Biochemist: A methionine sits on the helix that this nanobody faces in its target, acylphosphatase.

The target sequence is: MSDGAGHDAAVRVHVTVSGMVQGVGYRYFTVTEARKLGLAGWVRNLMNGDVELEAQGARSDVAMLISRLKLGPAWSDVHRVAVDETPLRGDDNGFRVRGY

The starting nanobody is: QVQLQESGGGLVQPGGSLRLSCAASGFTFSEYAMSWVRQAPGEGREWVSGISGFHGNAQYADSVKGRFTIARDNVKNTLYLLMDSLKSDDTAVYYCAKLDLVITRGWLEVIDSWGQGTQVTVSS

Structural biologist: That is target M64. Both chains are numbered sequentially, without an antibody scheme, and every swap is in the binder. All structures and outcomes here are computed, not measured.

Biochemist: In CDR3, W107 only grazes target V83. Is the binder weaker or stronger with W107R?

Structural biologist: Stronger, by prediction, so the swap stays. The arginine forms a salt bridge with target D84, which probably outweighs the nearby positive charge of target R80.

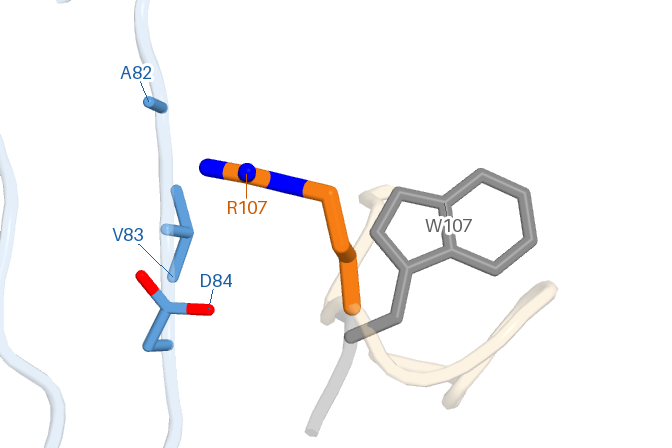
W107R beside target A82, V83 and D84, with the old side chain gray, the new one orange and target residues blue. Dashes in these pictures mark polar contacts in a single prediction; some don't hold up in repeat predictions, and the text doesn't count them.

Biochemist: In CDR1, A33 rests against target S60 and M64. Is A33H a stronger or weaker binder than the best design so far?

Structural biologist: Far weaker in the prediction, so alanine stays. No reliable pose emerges, though histidine may simply be too large this close to the helix.

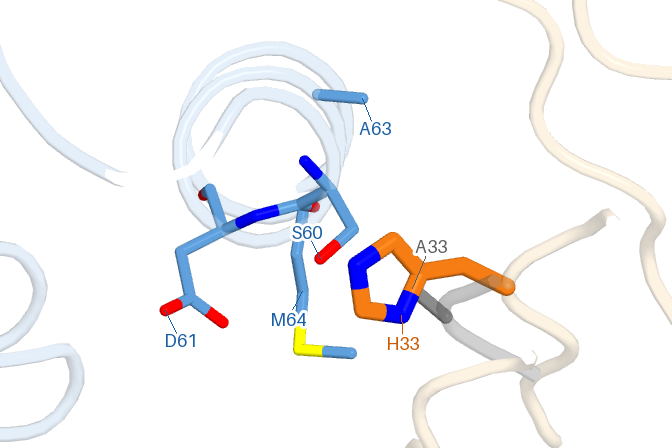
A33H with target S60, D61, A63 and M64.

Biochemist: V110 in CDR3 touches target A63 and I66. Suppose I claim V110L binds better. Do you agree?

Structural biologist: I disagree; it is predicted to be about equal, and is set aside. Leucine also reaches target S67, but CDR2 loses hydrogen bonds to target S60 and D61, perhaps cancelling the gain.

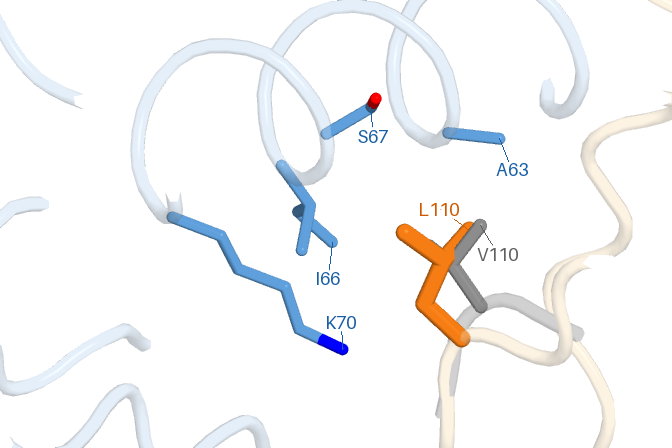
V110L with target A63, I66, S67 and K70.

Biochemist: In CDR2, G50 skims target M64 and F54 leans on target D8, while V102 in CDR3 brushes target R59. Are G50L, F54P and V102G together likely to reinforce the interaction?

Structural biologist: No, they are predicted to undermine it, and none is kept. The pose is uncertain. Proline restricts a backbone and glycine loosens it, so the loops may change shape, but no single swap can be blamed.

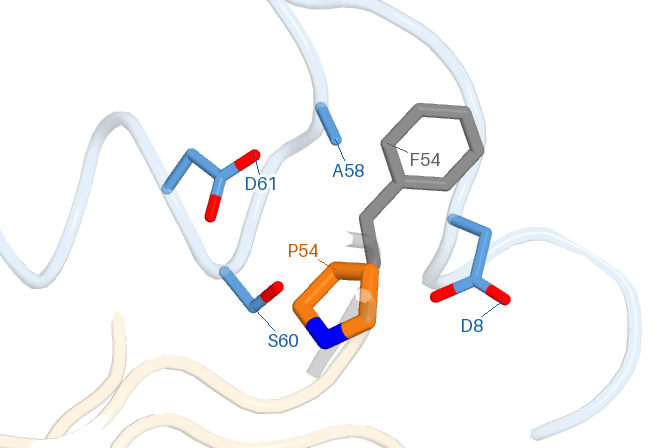
F54P with target D8, A58, S60 and D61.

Biochemist: L99 in CDR3 lightly touches target M64 and S67. Does L99F enhance affinity over the best design so far?

Structural biologist: No, predicted affinity is diminished, so leucine remains. The rigid ring may fit poorly, but there is no dependable pose to show why.

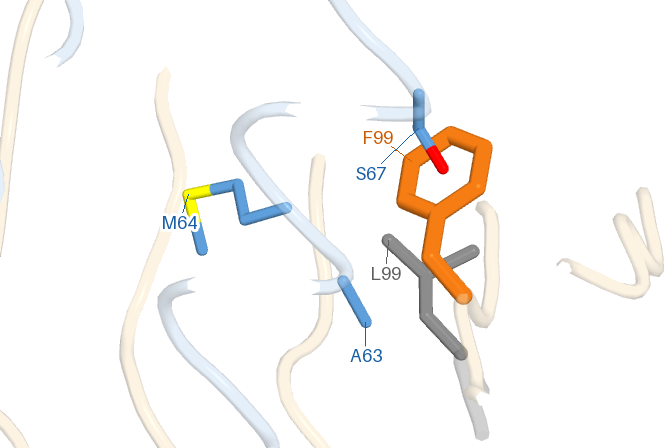
L99F with target A63, M64 and S67.

Biochemist: Binder G50 hardly reaches target M64. What happens to binding with G50W?

Structural biologist: It improves greatly in the prediction, and this becomes the best design so far. Tryptophan lies against target M64, R68 and L71 and hydrogen-bonds to target S67. Its broad ring probably fills space that glycine leaves empty, while offering an NH to a polar neighbour.

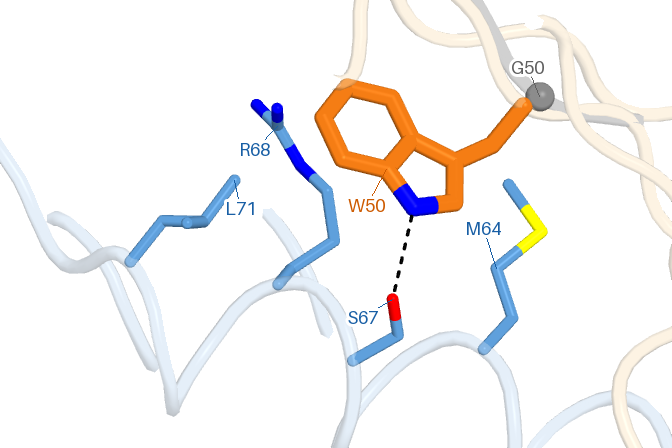
G50W with target M64, S67, R68 and L71.

Biochemist: Binder V110 now touches target A63 and I66, and its backbone hydrogen-bonds to target K70. Weaker or stronger with V110L in this setting?

Structural biologist: Stronger, as modelled, and it is kept. Leucine contacts target A63, I66 and S67, while binder H55 gains a hydrogen bond to target D61 and binder L101 reaches target I66. With W50 present, the binder may accommodate the longer side chain without sacrificing CDR2 bonds.

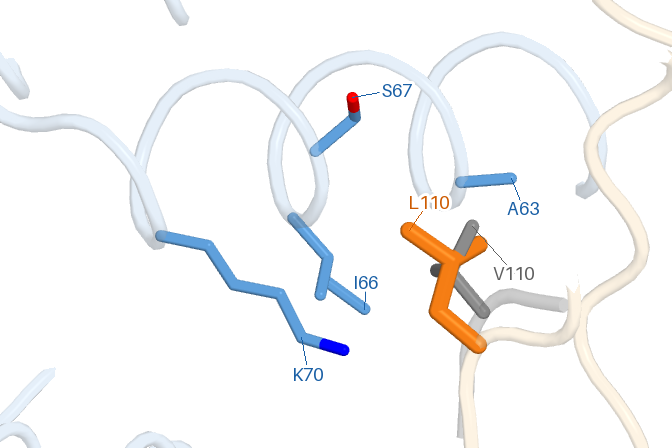
V110L with target A63, I66, S67 and K70.

Biochemist: Binder S52 hydrogen-bonds to target D61, and binder V102 has no steady partner. Binder L108 contacts target V83 and E85, pairing backbones with the valine. Is a candidate with S52F, V102W and L108W stronger or weaker?

Structural biologist: Far weaker, by prediction, so all three are dropped. No trustworthy pose results. Phenylalanine cannot supply serine's hydrogen bond, and three large rings may crowd the interface, but their effects cannot be separated.

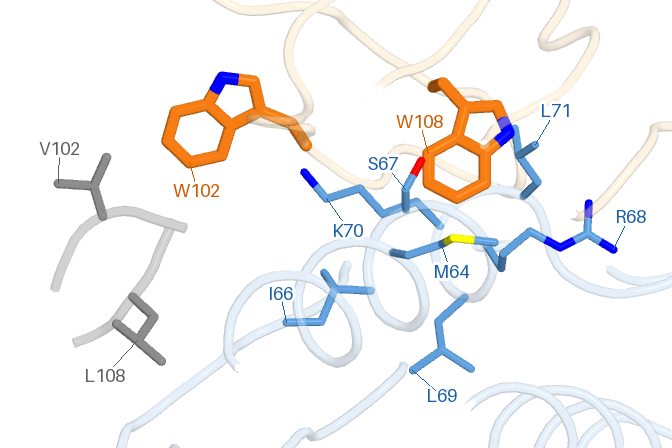
L108W and V102W laid onto the earlier design's pose, near target M64, I66, S67, K70 and L71.

Biochemist: Binder Y32 touches and hydrogen-bonds to target H7. Binder F54 meets target D8 through packing and a backbone bond, and binder L108 still holds target V83 and E85. My claim is that Y32A, F54I and L108H together bind better. Agree or disagree?

Structural biologist: Agree, predicted binding is better, and all three carry forward. The pose shifts, leaving binder A32 and I54 with only glancing contacts. Binder H108 hydrogen-bonds to target K70 and touches target V83, while the backbones of binder E31 and A33 bond to target S60. These new bonds may explain the gain, though this candidate isolates no swap.

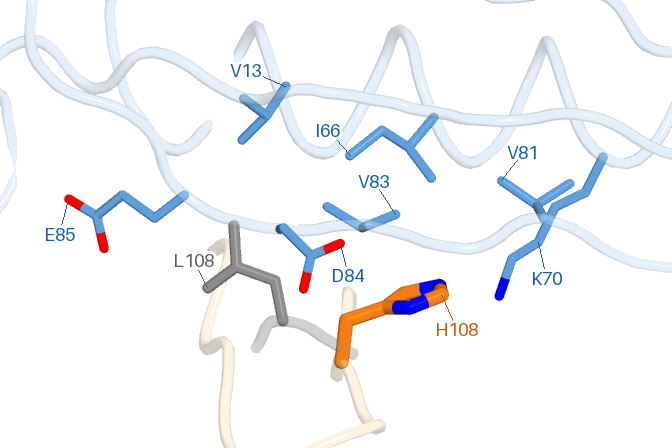
L108H with target V13, I66, K70, V83 and E85.

Biochemist: Binder E31 lies against the like-charged target D8, its backbone bonded to target S60. Binder L99 touches target M64, and binder I103 touches target V83 and E85. Are E31D, L99Y and I103L likely to reinforce the interaction?

Structural biologist: No, they are expected to undermine it severely, and are discarded. Tyrosine contacts target A63, M64 and S67, but the pose shifts and binder W50 loses target S67 and L71. The aspartate also lets go of target D8. Those losses could outweigh the added packing.

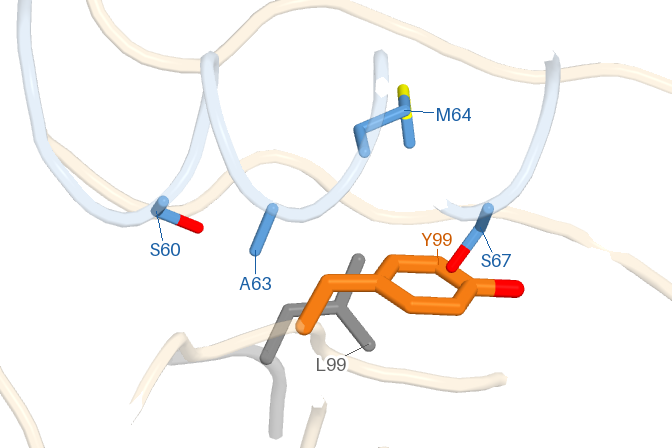
L99Y with target S60, A63, M64 and S67.

Biochemist: Binder H108 bonds to target K70 and touches target V83. Does H108L alone enhance affinity?

Structural biologist: No, computed affinity is diminished, so histidine stays. Leucine regains backbone pairing with target V83, but the bond to target K70 goes, and binder A33 loses target S60 and M64. In this setting, histidine's polar contact seems to be worth more.

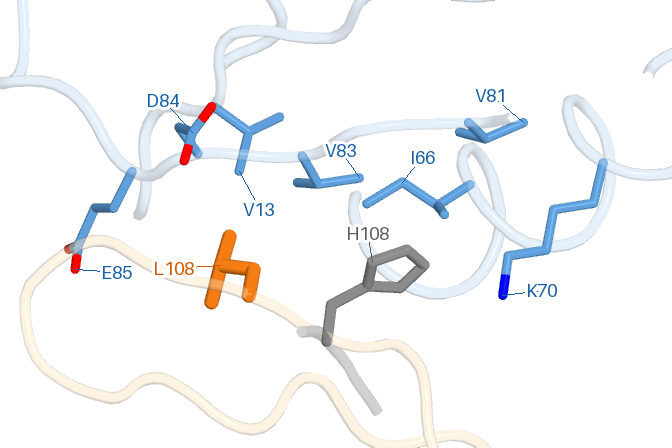
H108L with target V13, K70, V83 and E85.

Biochemist: Binder E31 still rests on target D8 and bonds to target S60. What happens with E31D by itself?

Structural biologist: Predicted binding gets much weaker, so glutamate stays. Aspartate keeps the backbone bond to target S60 but no longer contacts target D8, and binder G53 loses its backbone bond to target D61. The charge is unchanged, so reach probably matters, although these small changes hardly explain so large a drop.

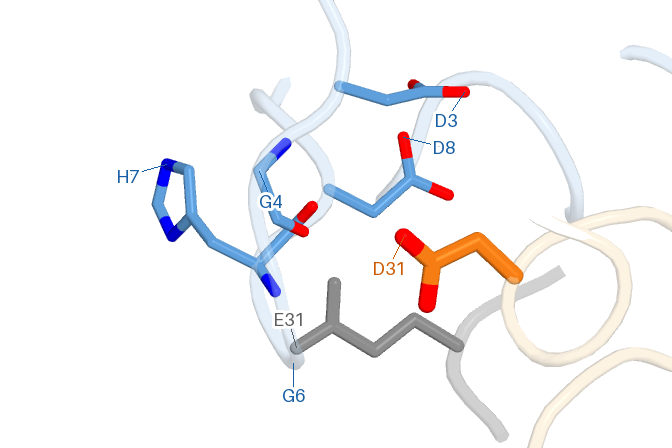
E31D with target G4, G6, H7 and D8.

Biochemist: Binder W50 covers target M64, R68 and L71 and bonds to target S67. Weaker or stronger with W50G?

Structural biologist: Far weaker, as predicted, so tryptophan is retained. Glycine merely skims target M64, and the pose shifts. This supports the idea that the ring anchors the binder on the helix.

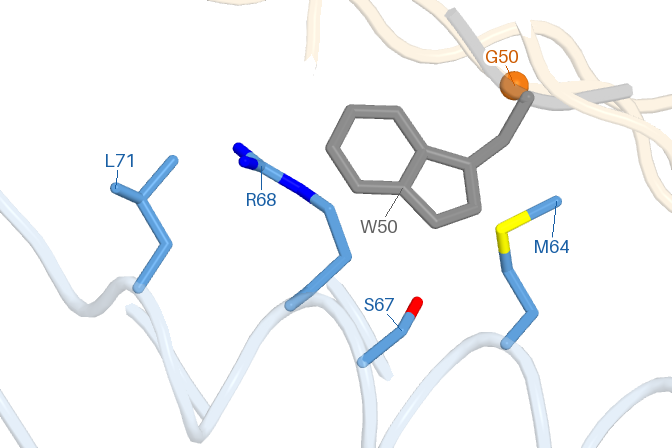
W50G with target M64, S67, R68 and L71.

Biochemist: Binder L101 touches target I66, and its backbone bonds to target R59. Binder E31 meets target D8 and S60, and binder L99 meets target M64. Is a candidate with E31D, L99G and L101F stronger or weaker than the best design so far?

Structural biologist: Far weaker in the prediction, and it is dropped. Its pose is unresolved. E31D is costly alone, so we cannot tell whether removing one leucine and enlarging the other adds harm.

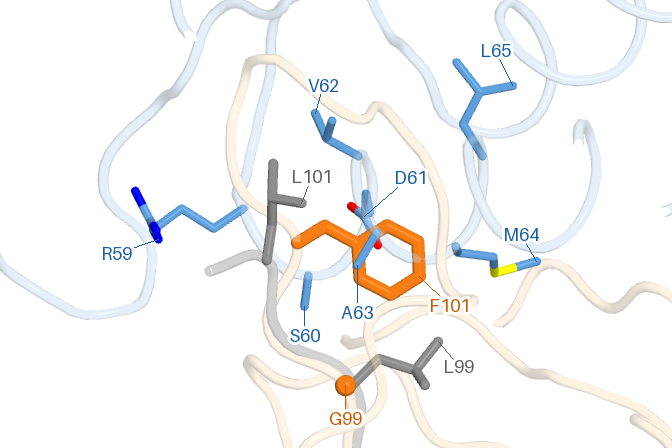
L101F and L99G laid onto the earlier design's pose, near target R59, S60, V62, A63 and M64.

Biochemist: Binder A32 grazes target S60, binder A58 in CDR2 has no stable contact, and binder H108 engages target K70 and V83. Would you agree that A32Y, A58K and H108L make a better binder?

Structural biologist: I agree, it is modelled to bind better, and all three are kept. The pose shifts, binder Y32 and E31 settle against target H7, and leucine pairs backbones with target V83. The lysine finds no steady partner. Since H108L alone is unfavourable, the gain presumably depends on one or both accompanying swaps.

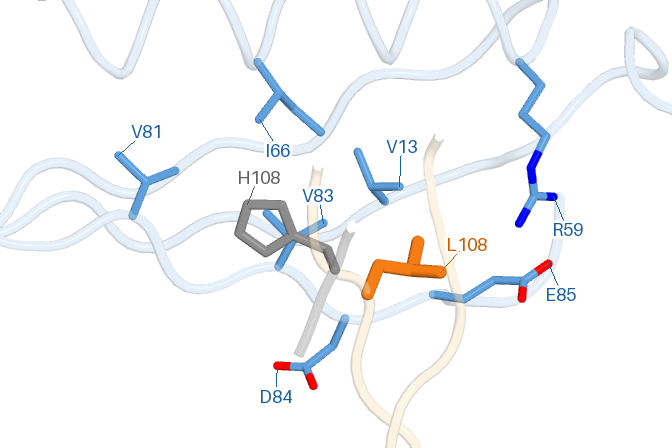
H108L with target V13, R59, I66, V83 and E85.

Biochemist: Binder S52 nestles against target S60 and D61, hydrogen-bonding to the latter. Is S52R likely to reinforce the interaction?

Structural biologist: No, it is predicted to undermine it badly, so serine stays. Arginine makes salt bridges with target D8 and D61, but the pose moves, separating binder E31 from target H7 and binder A33 from target S60. Making room for it apparently costs more than the charge pairs return.

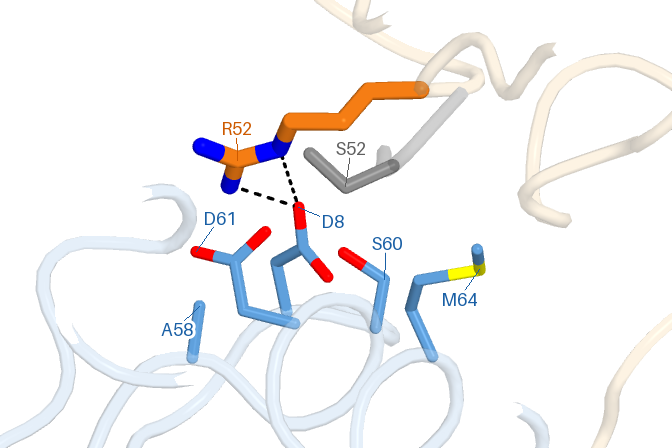
S52R with target D8, S60, D61 and M64.

Biochemist: Which candidate comes out best overall?

Structural biologist: The one that differs from the start by G50W, F54I, A58K, W107R and V110L. It is predicted to bind far better than the start, with a confidently modelled interface.

Its sequence is: QVQLQESGGGLVQPGGSLRLSCAASGFTFSEYAMSWVRQAPGEGREWVSWISGIHGNKQYADSVKGRFTIARDNVKNTLYLLMDSLKSDDTAVYYCAKLDLVITRGRLELIDSWGQGTQVTVSS

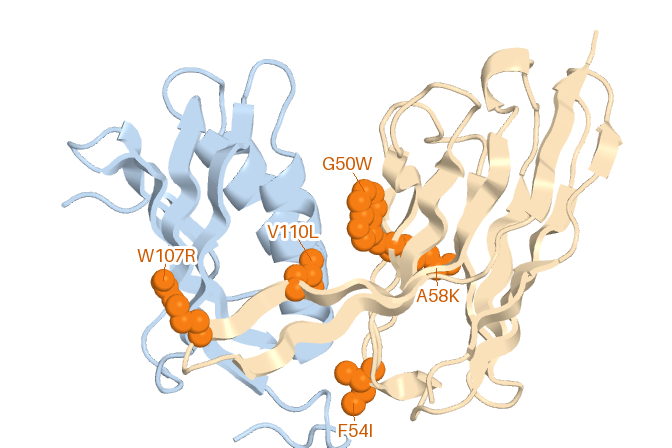
The whole final complex, with the target pale blue, the binder pale orange and side chains that differ from the start as orange spheres.

Biochemist: So what does this target want from a binder?

Structural biologist: The predictions favor tryptophan at binder position 50, covering target M64, R68 and L71, and arginine at 107, facing target D84. Binder leucines 101 and 110 cover target A63 and I66, though the latter helps only in the candidate already carrying W50. Binder position 108 depends on context: histidine can engage target K70, while leucine against target V83 works alongside binder Y32 and K58.

They also favor glutamate at binder position 31, beside target H7, and small residues close to the helix, namely alanine at binder 33 and serine at 52. They argue against shortening that glutamate, enlarging those small residues or putting an aromatic ring at binder 99. Even a new salt bridge appears to be a poor trade when it displaces the contacts around it.